Target, a DUF1579 domain-containing protein (possibly a single domain) from a Gemmatimonadota bacterium: MAKSTFRPGPPPKSWTRTYEASGENVKYTDSLVDADGKAEVSEWTGSYDGKDHPFAGSPDYDAQAVKASNPFRATFTLKKAGKVVGTGTRVLSRDGKVMTIRLKLTNAKGQTFNNIRVFEKR

Starting nanobody, numbered sequentially along its chain: EVQLVESGGGLVQAGGSLRLFCAASGFTVSKFDMAWLRQAPGKRREWVALIDKNGKTYYADSVKDRFTISRDNAKNTVSLQMNSLKPEDTAIYFCARLIFLLASLWGQGTQVTVSS

Here is the predicted structure of the unmutated complex.
Amino acid sequence: MAKSTFRPGPPPKSWTRTYEASGENVKYTDSLVDADGKAEVSEWTGSYDGKDHPFAGSPDYDAQAVKASNPFRATFTLKKAGKVVGTGTRVLSRDGKVMTIRLKLTNAKGQTFNNIRVFEKR
Amino acid sequence: EVQLVESGGGLVQAGGSLRLFCAASGFTVSKFDMAWLRQAPGKRREWVALIDKNGKTYYADSVKDRFTISRDNAKNTVSLQMNSLKPEDTAIYFCARLIFLLASLWGQGTQVTVSS
Repeated sequence: MAKSTFRPGPPPKSWTRTYEASGENVKYTDSLVDADGKAEVSEWTGSYDGKDHPFAGSPDYDAQAVKASNPFRATFTLKKAGKVVGTGTRVLSRDGKVMTIRLKLTNAKGQTFNNIRVFEKR
Repeated sequence: EVQLVESGGGLVQAGGSLRLFCAASGFTVSKFDMAWLRQAPGKRREWVALIDKNGKTYYADSVKDRFTISRDNAKNTVSLQMNSLKPEDTAIYFCARLIFLLASLWGQGTQVTVSS
């Protein structure tokens, strides 16, 4: 089970992200129970080639590009209808057991919101 | 078809050395992050040595300065030189192809047993 702190508003009751790698692709599924107990699921599949790949199951973005600069650090960009709506980093601890995601969200008015998600590998 | 095959494991006394080999087919090792992972009885699989696409090497603290990962692009192999072996190094050792520390391919493993 992953632990995370995120988003303007109450933090979720639980958040599990499951990663699978095959060939050159990475797939992950988010299973989230928000503070009100509502379950949400989203999914992404793509390679870490820095190119846009479709994002499914999110109302906030429809594409993500990810590029790894080394085995422990990757950057990403989120888009909606071709417009950048978020940028961030994913950083793994050296033992690979903790992943920290830092996300900057920028709304249409240019206001920036920062979010930190911390996941522990089970 | 893509494949990784490990070899070179065996029984060795504490303080001894072994060299593990990993032969890759169906893909080019230099285009991926490659790693050695190990799994001791009752423990989770953990990486111990990694060589990235640029040739930079990384080691877990428990094996640093004792283990050396290297890559032979001409033979399409990855190897692990293990020196000053300790009983706690006893494990099945796996060669793996990684994407951001996620194993996208690994072999059946080779047993290393270090007796005191």

The site spans several target strands and the loops carrying E24, Y48, P71, F72 and R94. The nanobody's CDR3 lays I99, F100, L101 and L102 across this largely hydrophobic surface, while its CDR2 gathers around target P71. All structures and effects described here are model predictions, untested by experiment. Each design is compared with its parent, the best design up to that point.

## Design 1

The Y58->G/S104->A variant is predicted to bind the target less avidly than the parent, the starting nanobody. In CDR2, Y58 covers target P71 and F72, whereas glycine only grazes target R94. In CDR3, A104 keeps target A21, gives up S22 and forms a backbone hydrogen bond with G23. Binder L50, L98 and L101 gain contacts and F32 loses one, but the gains may not make up for the missing aromatic ring.

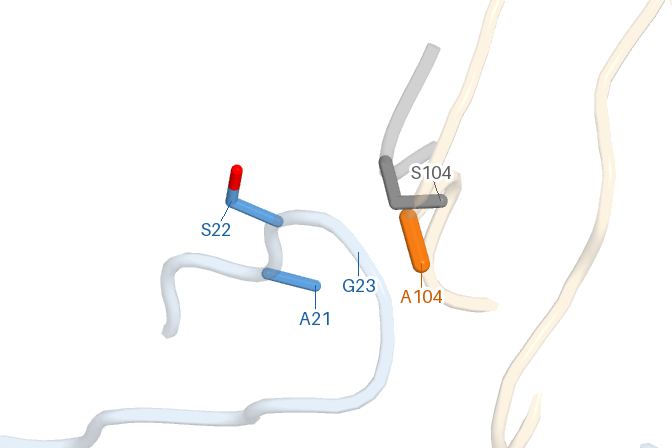
S104->A beside target A21, S22 and G23, with the old side chain gray, the new one orange and the target blue. Dashes in these pictures mark polar contacts in a single prediction; the description keeps to bonds found in a majority of the models.

## Design 2

Following D33->E/I99->Y/A103->G, the modelled complex is far less stable, and the binder has no reliable placement. In the parent, D33 of CDR1 touches target P71, I99 fits against target E24, V26 and Y48, and A103 skims target A21. Tyrosine may crowd the isoleucine's space, and glycine may loosen CDR3.

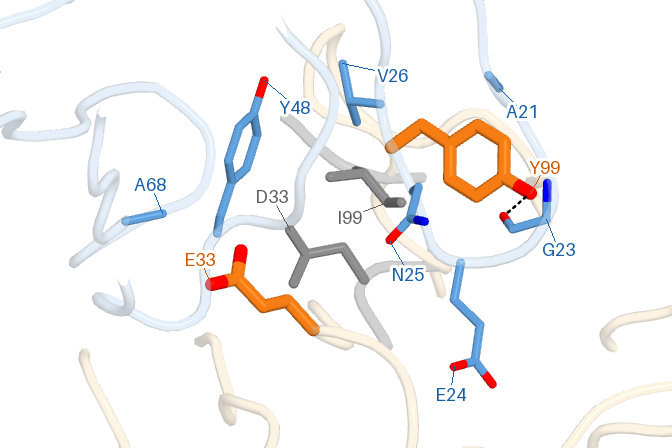
I99->Y and D33->E with target E24, V26, Y48 and A68.

## Design 3

Carrying D52->M, the binder is predicted to bind much worse than the parent. D52 of CDR2 rests against target P71, and methionine leaves the binding position uncertain. Although proline usually suits nonpolar neighbours, this position may need a short or polar side chain; the contacts do not show which.

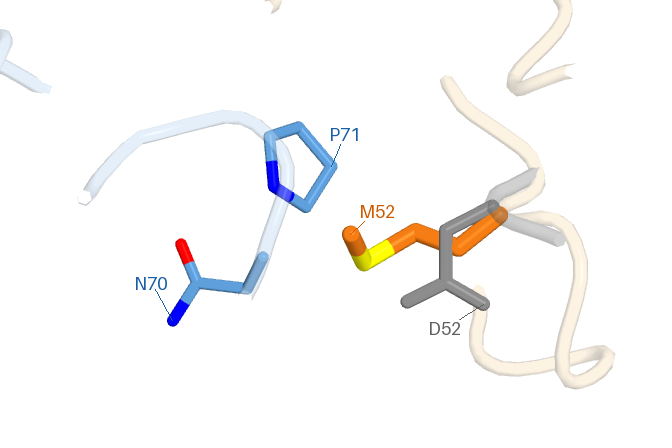
D52->M overlaid on the parent's pose, near target N70 and P71.

## Design 4

Following Y58->V/F100->W/L102->A, the binder is expected to hold the target far less tightly, and no convincing complex emerges. In the parent, F100 fills a pocket lined by target Y48, P71, F72, R73, A74, R90 and L92, and L102 covers target Y19, A21 and V26. Enlarging the ring while shrinking both L102 and Y58 alters several packing surfaces, so no single substitution can be blamed.

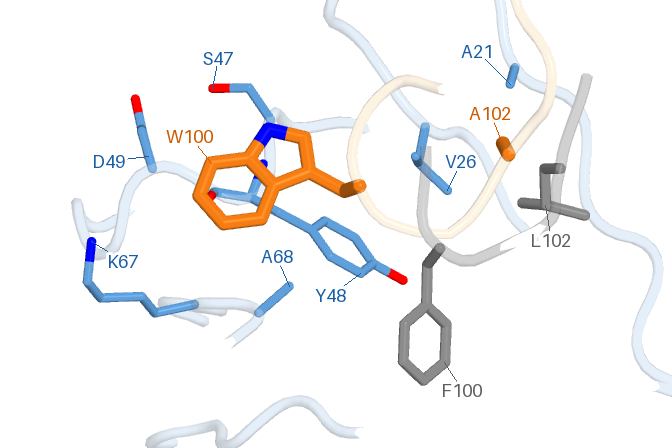
F100->W and L102->A overlaid on the parent's pose, with target A21, V26, Y48 and A68.

## Design 5

By prediction, Y58->L/F100->Y is a large loss for binding, leaving the docking unresolved. Leucine removes the flat ring that lies on target P71 and F72. Tyrosine brings a hydroxyl to the F100 pocket, which could be costly if buried without a hydrogen-bond partner.

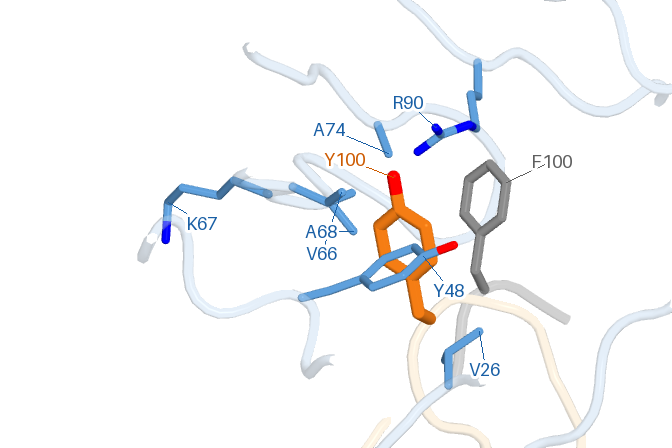
F100->Y overlaid on the parent's pose, with target Y48, A68, A74 and R90.

## Design 6

Carrying L101->G/L102->F, the modelled complex appears far less stable than the parent's, with no dependable arrangement. Glycine removes the side chain that lies against target F72 and L92. Phenylalanine may be too bulky for the neighbouring patch of target Y19, A21 and V26.

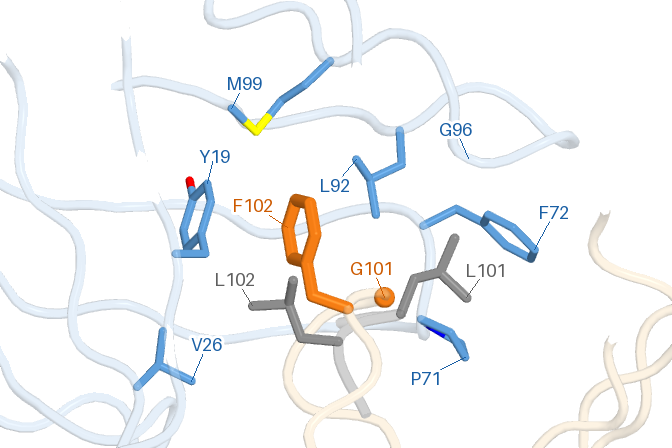
L101->G and L102->F with target Y19, V26, F72 and L92.

## Design 7

The F32->I/L101->V variant is predicted to bind much less avidly than the parent and cannot be placed with confidence. F32 of CDR1 touches target E24, and L101 reaches target F72 and L92. Both replacements remain hydrophobic, but they are smaller and branch next to the backbone, so reach or shape may be at fault.

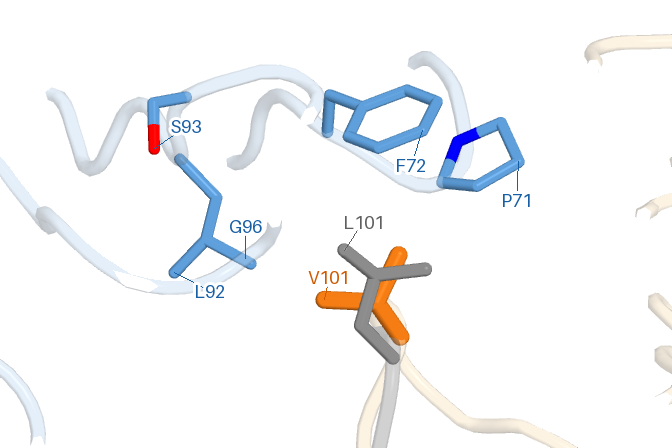
L101->V with target P71, F72 and L92.

## Design 8

Following L50->I/L101->M/A103->P, the modelled complex is more stable, and this design becomes the parent. I50 in CDR2 keeps target P71 and adds F72, while the flexible M101 keeps target F72 and L92 and adds P71. P103, like the alanine, scarcely meets target A21, but may stiffen CDR3. Binder W47 loses its packing against target R94, and binder S104 against target S22. Fuller coverage of the target's P71 and F72 could explain the gain, though no substitution is isolated.

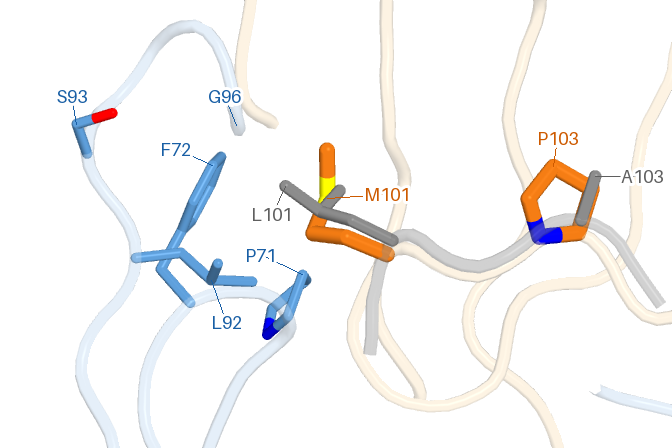
L101->M and A103->P with target P71, F72 and L92.

## Design 9

Carrying D33->M, the binder is predicted to bind worse than the parent. D33 now only brushes target N70 and P71, and methionine packs against both. However, binder I50, D52 and F100 lose contact with target F72, P71 and R90, respectively. The longer side chain seems to gain its place at the expense of others.

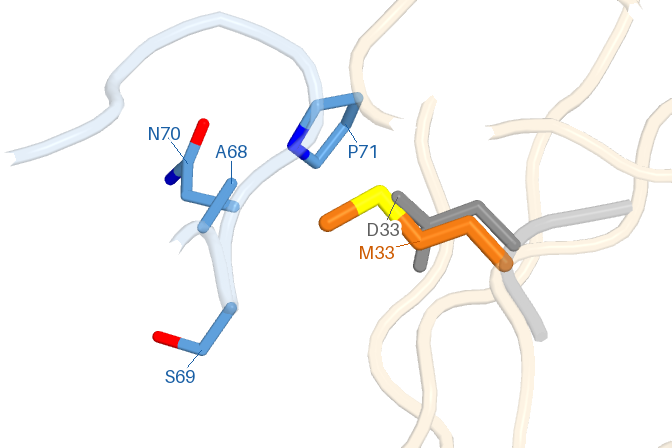
D33->M beside target N70 and P71.

## Design 10

Following F100->W, the binder is expected to hold the target more tightly, and the substitution is carried forward. The larger indole ring gives up target P71, keeps the rest of the pocket and extends to target Y19, A68 and M99, probably filling the space more completely. Binder M101 gains a backbone hydrogen bond with target P71, W47 and S104 recover their packing, and F32 drifts from target E24. The result of design 4 therefore probably reflects its other substitutions or its different parent.

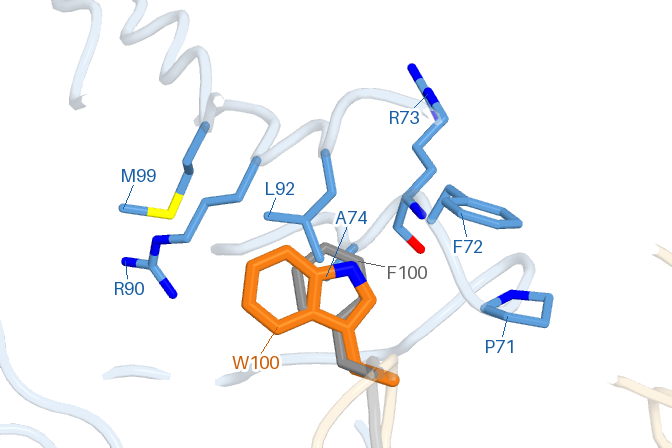
F100->W among target F72, R73, A74, R90, L92 and M99.

## Design 11

In the predictions, Y58->L/S104->L is a major loss for binding and yields no trustworthy complex. The parent's small S104 sits against target A21 and S22 and hydrogen-bonds to the backbone of G23. Leucine lacks the hydroxyl and may not fit there. The ring of Y58, here contacting target P71, F72 and R94, is also lost.

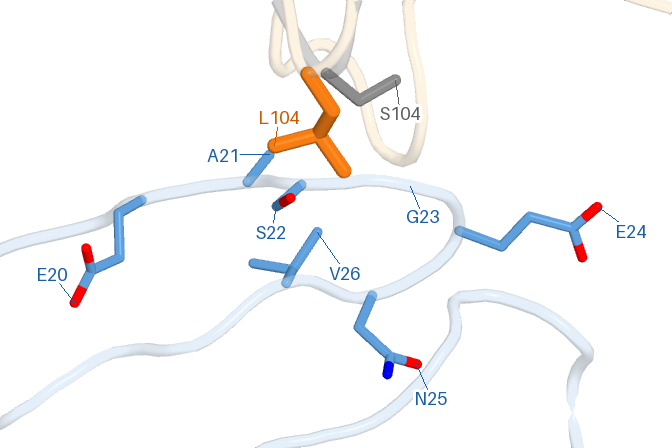
S104->L overlaid on the parent's pose, beside target A21, S22 and G23.

## Design 12

Carrying L102->F/S104->K, the computed complex appears much less stable than the parent's, and its geometry is uncertain. Both parent residues lie against target A21, so enlarging them together may push CDR3 off this strand. Lysine also brings a charge where serine makes a close hydrogen bond.

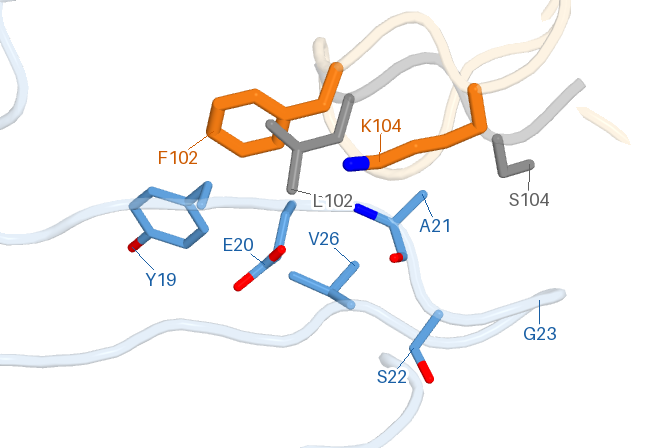
L102->F and S104->K with target Y19, A21, S22 and G23.

## Design 13

The W100->Q variant is predicted to bind less avidly than the parent. Glutamine retains target Y48 and A68 and hydrogen-bonds to target R90 and the backbones of N70, P71 and R73. Most of the ring's packing disappears, as does the backbone bond from binder M101 to target P71. The new bonds probably do little more than replace bonds to water, and so fail to repay the lost hydrophobic burial.

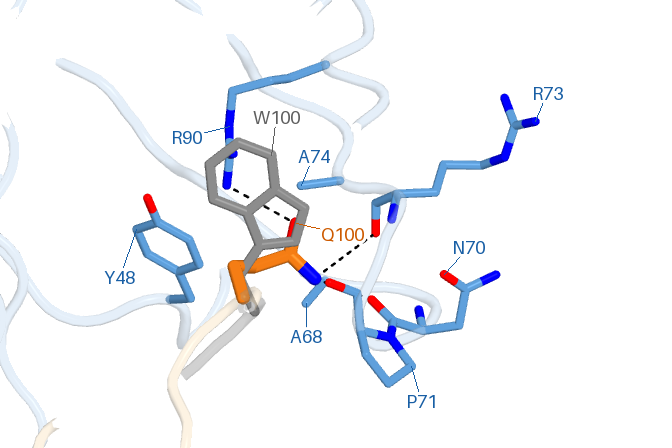
W100->Q with target Y48, N70, P71, R73 and R90.

## Design 14

Following D52->E/R97->Q/S104->G, the modelled complex is far less stable and has no well-defined orientation. In the parent, R97 of CDR3 and S104 both hydrogen-bond to the backbone of target G23. Glutamine is shorter than arginine and glycine has no hydroxyl, so this grip may weaken. Glutamate also lengthens the side chain beside target P71, as methionine does in design 3.

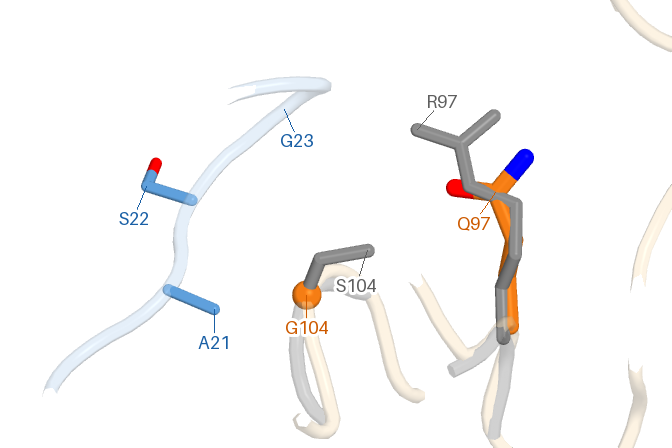
R97->Q and S104->G overlaid on the parent's pose, with target A21, S22 and G23.

## Design 15

Carrying F32->E/M101->L, the binder is predicted to bind better, and it becomes the parent. The restored L101 loses side-chain packing on target P71 but keeps the backbone bond to it, along with target F72 and L92. E32 replaces a marginal contact with a negative charge near target E24, which would ordinarily repel. However, binder R97 now forms a salt bridge with target E24, and binder P103 and W106 reach target A2. These indirect gains may outweigh the repulsion, but neither substitution can be credited alone.

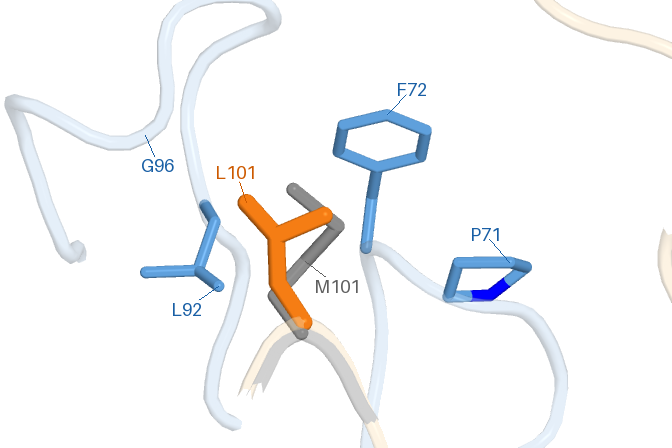
M101->L with target P71, F72 and L92.

## Design 16

Following D33->M, the binder is expected to hold the target about as tightly as the parent, which is retained. Where aspartate hardly reaches target P71, methionine again packs against N70 and P71, and binder I50 and D52 again lose their contacts with target F72 and P71. Unlike in design 9, binder residue 100 keeps target R90 and L101 gains target P71, which may even the exchange.

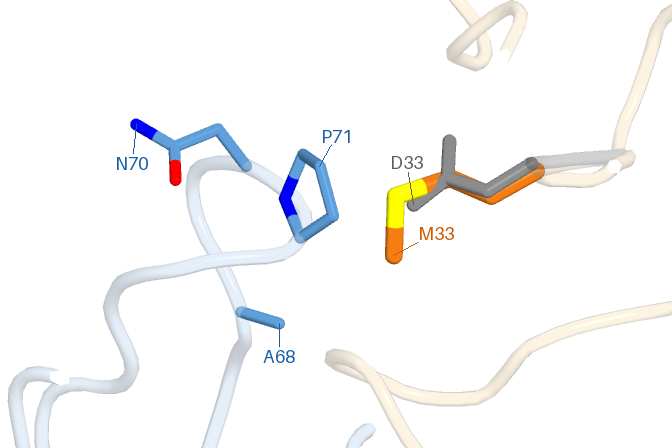
D33->M beside target A68, N70 and P71.

## Design 17

As modelled, Y59->W/I99->D/W100->Y is a severe loss for binding, with no credible docking. Y59 of CDR2 lies at the periphery, just touching target R94, so the CDR3 changes are likelier causes. Aspartate puts a negative charge where I99 meets target V26, Y48 and the acidic E24, and tyrosine offers the pocket a smaller ring than tryptophan.

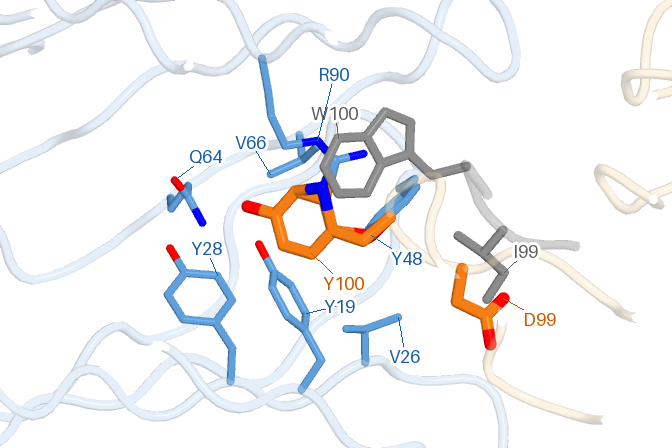
I99->D and W100->Y with target Y19, V26, Y48 and R90.

## Design 18

Carrying I50->V/Y59->E/R97->Y, the predicted complex appears far less stable than the parent's, and the binder's position is unclear. Tyrosine cannot reproduce the salt bridge from R97 to target E24, and valine shortens the side chain covering target P71 and F72. Any attraction between E59 and target R94 is evidently not enough to compensate.

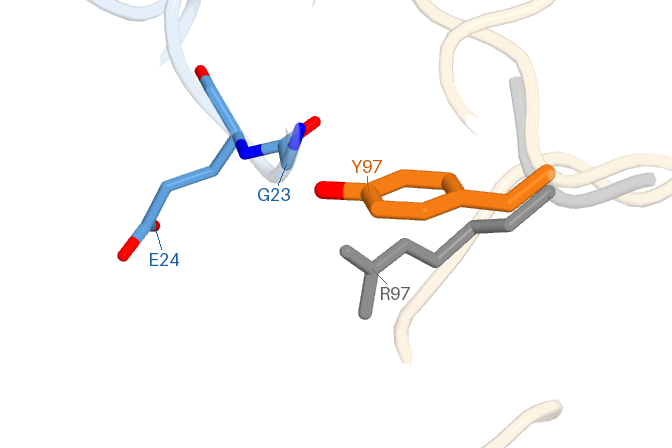
R97->Y beside target G23 and E24.

## Design 19

The I50->V/Y58->D variant is predicted to bind far less avidly than the parent, without a reliable binding mode. I50 and Y58 both cover target P71 and F72. Trimming one and making the other short and charged probably strips this hydrophobic patch of much of its packing.

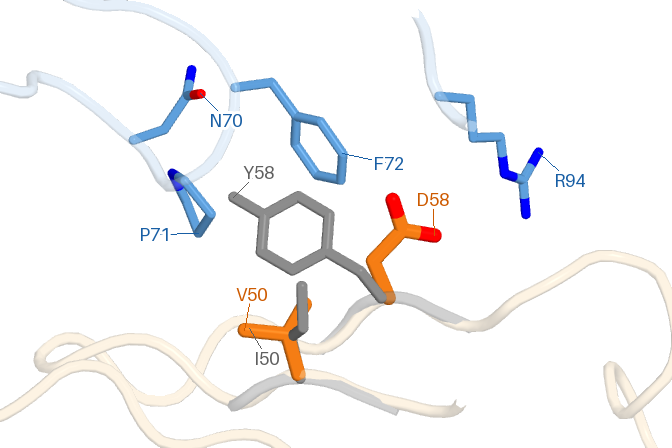
I50->V and Y58->D overlaid on the parent's pose, with target P71, F72 and R94.

## What the target wants

Design 15 is the best overall. It differs from the start by F32->E/L50->I/F100->W/A103->P and is predicted to bind far better, with a confidently modelled interface.

Its sequence is: EVQLVESGGGLVQAGGSLRLFCAASGFTVSKEDMAWLRQAPGKRREWVAIIDKNGKTYYADSVKDRFTISRDNAKNTVSLQMNSLKPEDTAIYFCARLIWLLPSLWGQGTQVTVSS

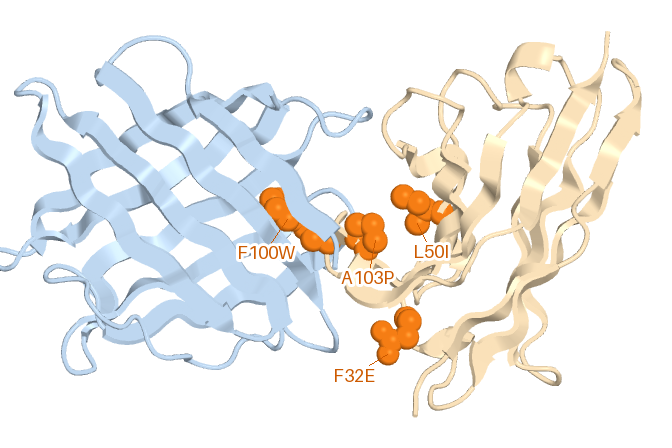
The final complex, with the target pale blue, the binder pale orange and side chains that differ from the start as orange spheres.

The predictions favor a hydrophobic CDR3 centred on tryptophan at binder position 100, in the pocket bounded by target Y19, Y48, F72, R90 and L92. Aliphatic residues flank it: isoleucine at 99, leucine or methionine at 101, and leucine at 102. Target P71 and F72 are best covered by binder I50 and Y58, with a short aspartate at 52 and framework W47 alongside. At the polar edge, the models favor binder R97 facing target G23 and E24, and a small serine at 104.

The predictions disfavor glutamine at binder position 100 and methionine at 52, and find no benefit in methionine at 33. Designs that remove the ring at 58, shorten 101, resize 102, put tyrosine at 100, enlarge 104 or replace R97 or I99 also fare worse, although these changes always come with others, so their individual costs remain uncertain.